The binder covered a mostly helical surface of a DUF86 domain-containing protein from a Bacillota bacterium, where methionines, alanines and a tyrosine lay among polar, largely acidic residues. Structures and binding outcomes here were all computed, and none was measured.

Target (possibly one domain of the protein): MTPEEYTQTVKTFNEYLDRMNTAVEHICEDLQESDYQELNMTMPAVVEGLAWIYEAATEFVRLGKIEAGEFHSFEGLVGNLGEAMENHDYLLLHDLMEFELIPLLKRFKIVDDQIN

Starting minibinder: SPEVTFEEVIELAKKLADDPENITPPQLFDIYNAVRELADQGKANKEQKNELYLLLVKINEAADDNDPEEAKKQAEKLIESLERIKKEYEESQ

Folding the sequences together gives this model.
């Protein structure tokens, strides 16, 4: 991977984290308003986006840019989100998204002096 | 927060239709977020927002099934719905 390819990959990853957090904030609003129809239409894309983030984050863990502990926290959180969805536990889903997922995705952003 | 325009969302949808083999989760999220913003700005009512979301669900399902012909078809329907909703909004001004 060239330095230019690395820089673009980091930029793409960080921008996607911001997009995901915007979508998750909308989901949190829907959950607070009990708007489960809109939630059900958007949640599949959120799940697939989390899978994309998982795959990309694995590479940054290997490069030492994301801490392994943070990555393990993300893996556990995705599992808990899946369980909450299977159980239709919307109160738990909201708590996981607002208080665990949003802050974790902000911490996942790659801070690199060469990028900014 | 920056105002989202119908033209911007239509351009995002056209990119899906132009390259349906390479639709990505970031592209779909850009459109989901933009559709939500159009509705929050009063440019689409709740029924119109849900119509657009259903088309995005169908695009996502087609992409997951590796069916670019279906993904393109649904993306074209998304463009058509956006243009109709835009026209209805402009006529209401």
């Amino acid at each position: 991977m060239t330095p230019e390819e690395y820089t673009q990959t980091v930029k793409t990853f960080n921008e996607y984290l911001d997009r995901m957090n915007t979508a998750v904030e909308h989901i949190c609003e829907d959950l607070q308003e009990s708007d489960y129809q809109e939630l059900n239409m958007t949640m599949p894309a959120v799940v697939e986006g989390l899978a994309w983030i998982y795959e990309a984050a694995t590479e940054f863990v290997r490069l030492g840019k994301i801490e392994a502990g943070e990555f393990h926290s993300f893996e556990g959180l995705v599992g808990n989100l899946g369980e909450a969805m299977e159980n239709h536990d919307y109160l738990l889903l909201h708590d996981l998204m607002e208080f665990e997922l949003i802050p974790l995705l902000k911490r996942f952003k790659i801070v690199d002096d060469q990028i900014n | 927060s920056p105002e989202v325009t119908f033209e911007e969302v239509i351009e995002l949808a056209k990119k899906l239709a132009d390259d349906p083999e390479n639709i990505t989760p970031p592209q779909l999220f850009d459109i989901y977020n933009a559709v939500r913003e159009l509705a929050d700005q009063g440019k689409a009512n709740k029924e119109q927002k849900n119509e657009l979301y259903l088309l995005l669900v169908k695009i996502n399902e087609a992409a997951d099934d590796n069916d670019p012909e279906e993904a393109k078809k649904q993306a074209e329907k998304l463009i058509e719905s956006l243009e109709r909703i835009k026209k209805e909004y402009e006529e209401s001004q």

At the start, the binder's second helix ran from target Y16 and R19, across the nonpolar M20, A23, A45 and V46, to H26 and its acidic neighbours. The third helix met target D35, E38, M41, T42 and E48. Every mutation below was made in the binder, on the best design so far.

## Design 1: position 57

V57→K replaced a valine that rested against target M41. Predicted binding was reduced, and the model found no reliable placement for the binder. A compact nonpolar group probably suited the methionine better than a long, charged one.

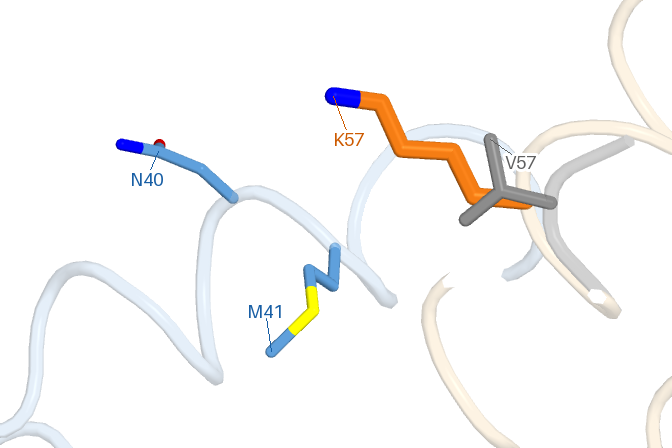
V57→K near target N40 and M41, with the old side chain gray, the new one orange and target residues blue. Only one of the repeated predictions is pictured each time, with dashes for its possible hydrogen bonds; only those that persist from model to model count as bonds in the text.

## Design 2: positions 60 and 64

N60→I + D64→Y changed two residues facing target E48: N60 hydrogen-bonded to it, while D64 held a like charge nearby. The pair was predicted to be deleterious, with the binding geometry left uncertain. Isoleucine's side chain cannot hydrogen-bond, which may have outweighed any relief from repulsion, though the tyrosine could also have been responsible.

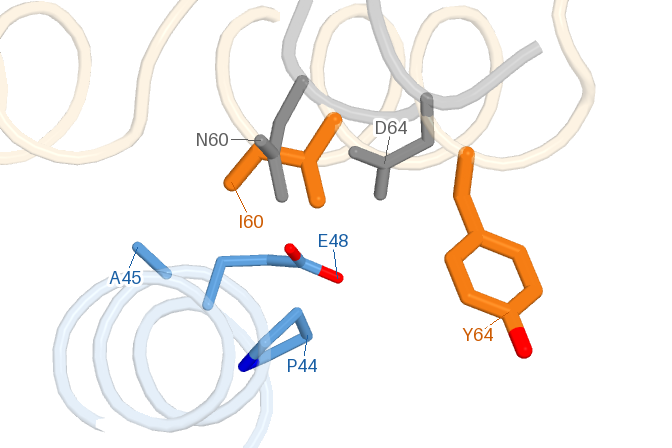
N60→I + D64→Y with target P44, A45 and E48.

## Design 3: positions 25 and 26

P25→I + P26→S exchanged two prolines that lay against target Y16. This design was superior by the score, and both mutations were carried forward.

Both new residues still touched Y16, while I25 also reached target E48 and S26 hydrogen-bonded to target R19. A larger nonpolar surface and a new hydroxyl could each have helped, but their contributions were not separated.

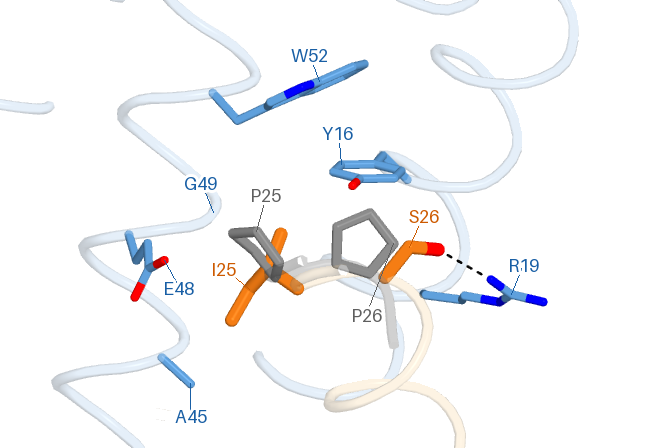
P25→I + P26→S among target Y16, R19, A45, E48, G49 and W52.

## Design 4: positions 36 and 45

R36→Y + N45→S altered an interface residue and a loop residue. R36 had leaned on target H26, hydrogen-bonded to its backbone and formed salt bridges with target E29, D30 and E38; N45 had no lasting target contact. Predicted binding improved, making this the best design so far.

Y36 lay against H26 and hydrogen-bonded to E29. Elsewhere, hydrogen bonds appeared from binder E37 to target H26 and from binder Y32 to the target M41 backbone, the latter also seen at the start. S45 stayed out of steady contact, so the tyrosine was the likelier cause, although untested alone. A well-seated ring may have been worth more than a flexible arginine's salt bridges.

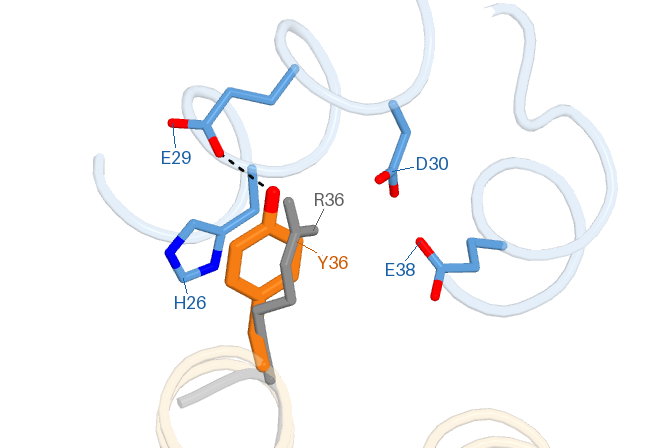
R36→Y with target H26, E29, D30 and E38.

## Design 5: positions 33 and 36

N33→Y + Y36→R restored the arginine and enlarged a nearby residue. N33 had hydrogen-bonded to the backbone of target R19 and A23 and nestled against T22, A23 and H26; Y36 had engaged target H26 and E29. By the model, this design was far less likely to bind, and no dependable complex emerged. A bulky ring probably fitted poorly so close to the target backbone, and the reversion may have added to the cost.

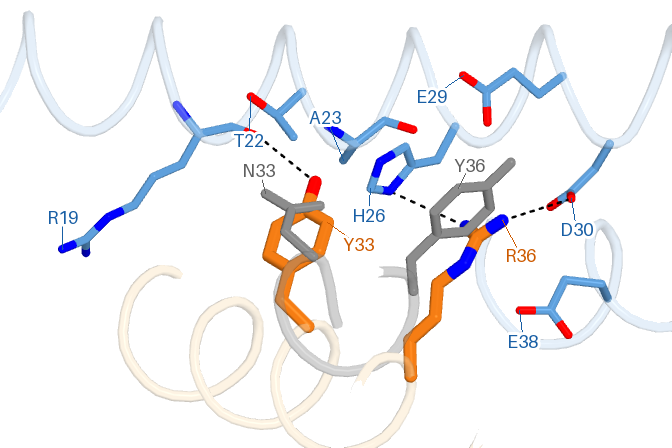
N33→Y + Y36→R with target R19, T22, A23, H26, E29, D30 and E38.

## Design 6: positions 37 and 46

E37→M + K46→H replaced a glutamate hydrogen-bonded to target H26 and a lysine paired with target D35. Predicted binding fell sharply, and the binder's position became uncertain. Methionine is a poor hydrogen-bond partner and histidine is short and usually neutral, so either interaction could have been missed.

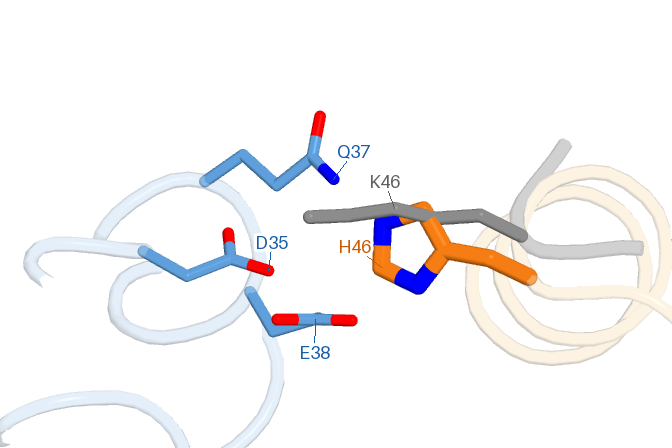
K46→H beside target D35, Q37 and E38.

## Design 7: position 30

D30→Q neutralised the binder aspartate that lay against target R19 in a salt bridge. The mutation was predicted to be strongly deleterious and gave no trustworthy docking. Glutamine is both uncharged and longer, so charge, reach or both may have mattered.

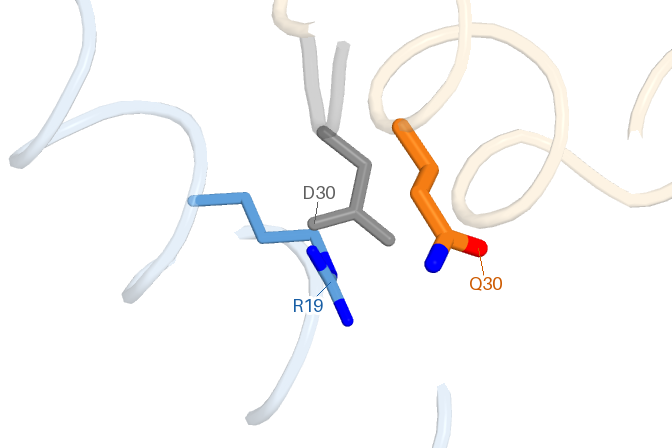
D30→Q next to target R19.

## Design 8: positions 30 and 49

D30→E + K49→E lengthened the acid paired with target R19 and reversed the charge of a lysine that touched and salt-bridged target E38. The result was far inferior by the score, without a settled binding mode. Placing an acid opposite E38 was plausibly repulsive, but the longer residue at 30 may have shared the blame.

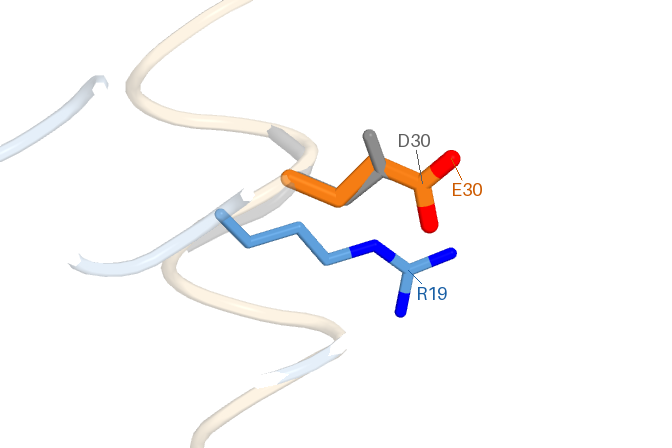
D30→E near target R19, with the variant laid onto the earlier design's pose.

## Design 9: position 64

D64→E extended the acid that sat near target E48. Predicted binding was greatly reduced.

E64 now touched E48 while still carrying the same charge, and binder Y32 lost its hydrogen bond to the target M41 backbone. Pressing the acids together may have shifted the binder enough to disturb that distant bond.

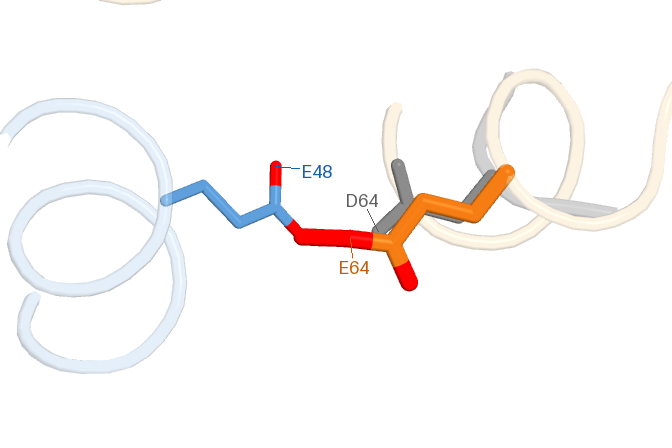
D64→E facing target E48.

## Design 10: position 36

Y36→L removed the ring that rested on target H26 and the hydroxyl bonded to target E29. The model rated this design much less likely to bind and could not place it with confidence. Leucine offers neither a flat face nor a hydrogen-bond donor, suggesting that nonpolar bulk was not enough here.

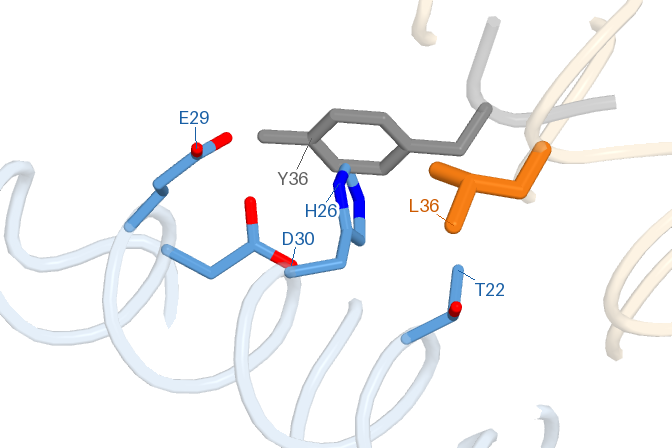
Y36→L with target T22, H26, E29 and D30.

## Design 11: position 32

Y32→L replaced a tyrosine that touched target T42 and hydrogen-bonded to the backbone of target M41. This was predicted to be highly deleterious, and the modelled complex was unreliable. Leucine's shorter side chain cannot make that bond, which may have helped fix the binder's position.

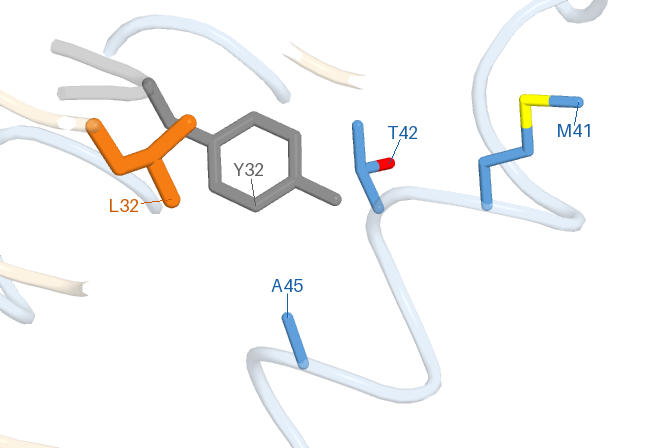
Y32→L beside target M41, T42 and A45.

## Design 12: positions 26 and 30

S26→I + D30→E changed two partners of target R19. The serine had hydrogen-bonded to it while touching target Y16, and the aspartate had formed a salt bridge. By the score, the pair was far inferior.

I26 contacted Y16 and R19 without the hydrogen bond, E30 kept the salt bridge, and binder Y32 lost its bond to target M41. Retaining the charge pair did not suffice; the missing hydroxyl or the extra bulk around R19 may have unsettled the fit.

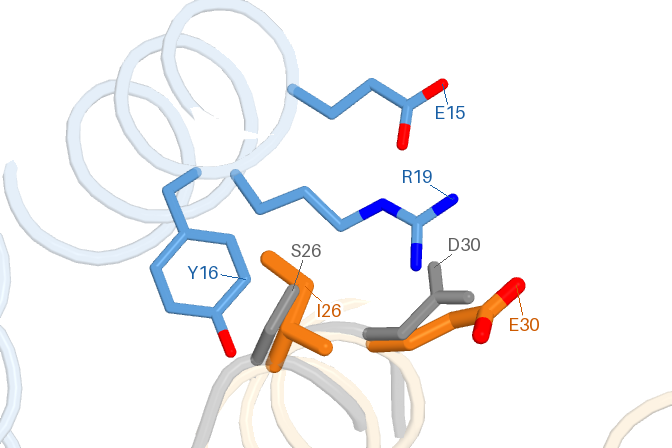
S26→I + D30→E with target E15, Y16 and R19.

## Design 13: positions 32 and 36

Y32→M + Y36→F replaced both Y32, which met target M41 and T42, and Y36, which met target H26 and E29. Predicted binding dropped steeply, with no convincing arrangement of the chains. Neither replacement had a hydroxyl for the old hydrogen bonds. Because they changed together, it remained unclear whether phenylalanine alone could serve at 36.

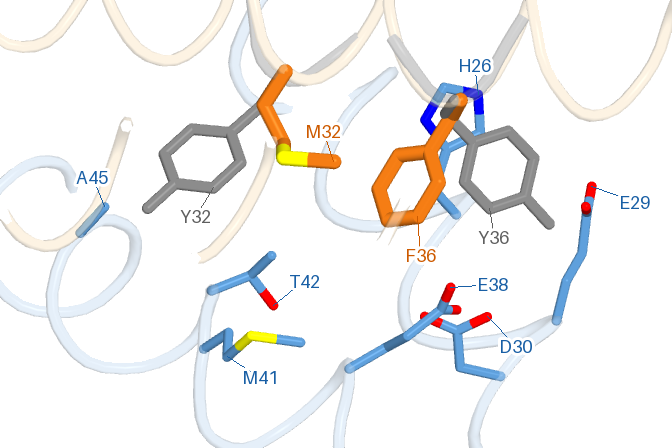
Y32→M + Y36→F laid onto the earlier design's pose, with target H26, E29, D30, E38, M41, T42 and A45.

## Design 14: positions 33 and 49

N33→Y + K49→F put rings in place of the asparagine bonded to the backbone of target R19 and A23 and the lysine paired with target E38. The design was much less likely to bind, by the model, and its orientation was unresolved. Crowding at 33 would also fit design 5, but phenylalanine's inability to form a salt bridge offered another explanation.

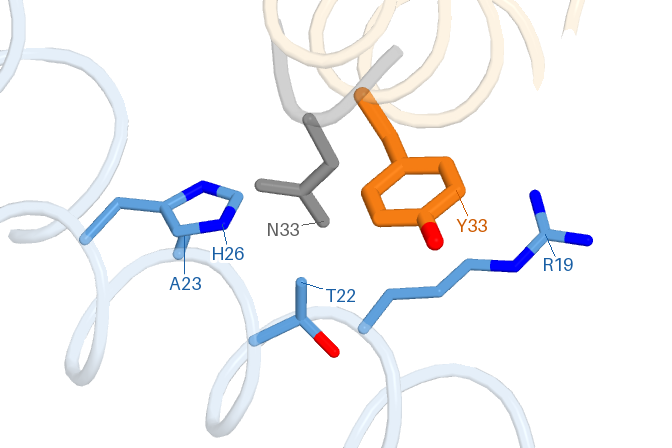
N33→Y among target R19, T22, A23 and H26.

## Design 15: positions 36 and 54

Y36→H + L54→K changed the tyrosine contacting target H26 and E29 and a leucine that only grazed target M41. Together they were predicted to be very deleterious, leaving the docking in doubt. Histidine may have been too short to reach E29, or lysine may have disturbed the binder's own packing.

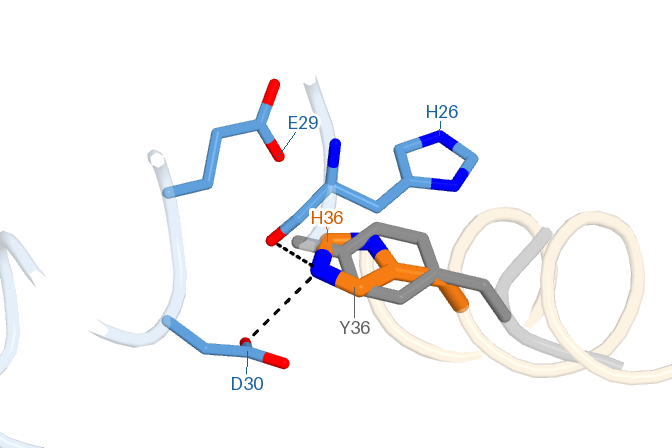
Y36→H with target H26, E29 and D30.

## Design 16: positions 49 and 50

K49→L + N50→L replaced the lysine salt-bridged to target E38 and an asparagine lying against target M41. Predicted binding was severely reduced, and no credible placement was found. As in designs 8 and 14, position 49 lost its positive charge, a plausible common cause that was never tested alone.

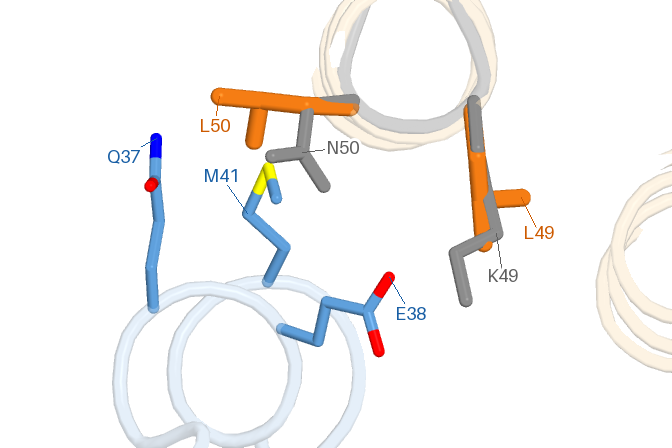
K49→L + N50→L laid onto the earlier design's pose, with target Q37, E38 and M41.

## Design 17: position 29

F29→L shrank the binder residue that covered target M20, A23, A45 and V46. It was predicted to be strongly beneficial and became the best design so far.

L29 kept contact with only M20 and A45. Binder Y32 gained contact with target A45, while binder Y53 lost touch with target T42. The shorter contact list did not itself explain the gain; perhaps phenylalanine had been too bulky, and leucine let the helix settle more comfortably.

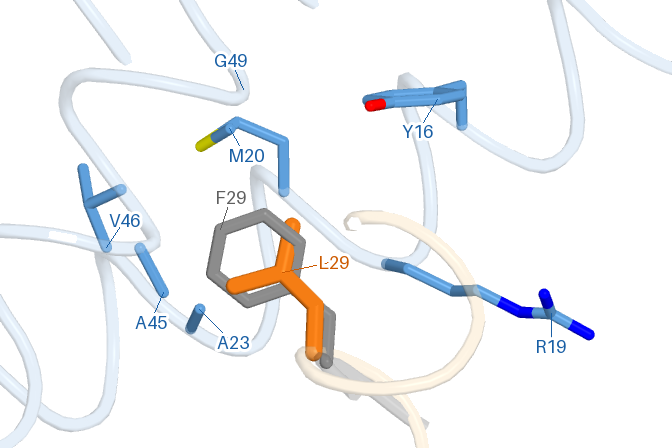
F29→L among target Y16, R19, M20, A23, A45, V46 and G49.

## Design 18: position 32

Y32→W enlarged the residue that hydrogen-bonded to the target M41 backbone and touched target T42 and A45. This design was far inferior by the score.

W32 lay against target E38, M41 and T42 but lacked the backbone bond and the A45 contact. Binder Y36 gained a hydrogen bond to target D30, and binder N50 lost contact with M41. Taken with the leucine and methionine variants, this suggested that position 32 depended on tyrosine's shape and hydroxyl.

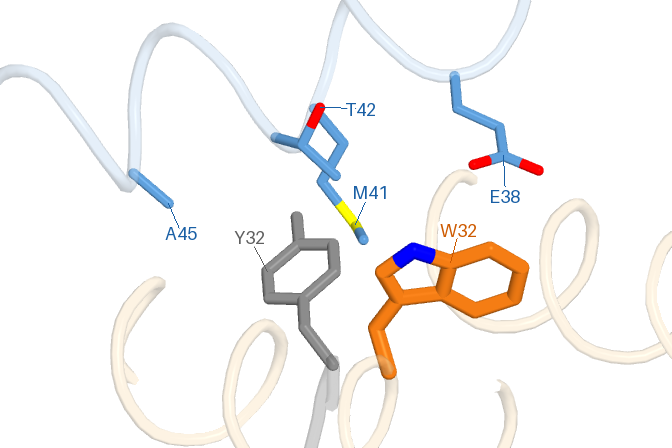
Y32→W with target E38, M41, T42 and A45.

## The final design

Design 17 was the best overall, carrying P25→I + P26→S + F29→L + R36→Y + N45→S. It was far superior to the start by the score, and its interface was modelled with confidence.

Final minibinder: SPEVTFEEVIELAKKLADDPENITISQLLDIYNAVYELADQGKASKEQKNELYLLLVKINEAADDNDPEEAKKQAEKLIESLERIKKEYEESQ

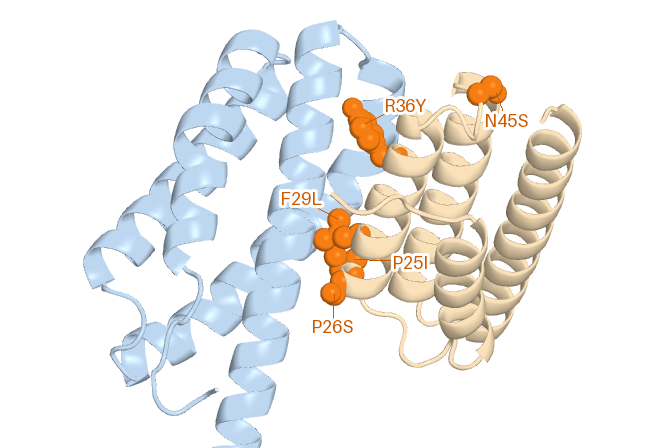
The final complex, with the target pale blue, the binder pale orange and side chains that differ from the start as orange spheres.

The predictions favored a second helix with a medium-sized nonpolar residue at 29, against target M20 and A45, and tyrosines at 32 and 36, bonding to the target M41 backbone and E29. Around target Y16 and R19, they favored isoleucine at 25 paired with serine at 26, and a short acid at 30. Single mutations supported the choices at 29, 30, 32 and 36, whereas the case for binder N33 against the target backbone and E37 beside target H26 rested on paired changes.

On the third helix, the model preferred valine to lysine at 57, against target M41. Paired changes also pointed to keeping positive charges at 46 and 49, facing target D35 and E38, and a hydrogen-bond donor at 60 for target E48. The predictions argued against a longer acid near E48, extra bulk at 29, 32 or 33, and trading well-placed polar groups for nonpolar surface.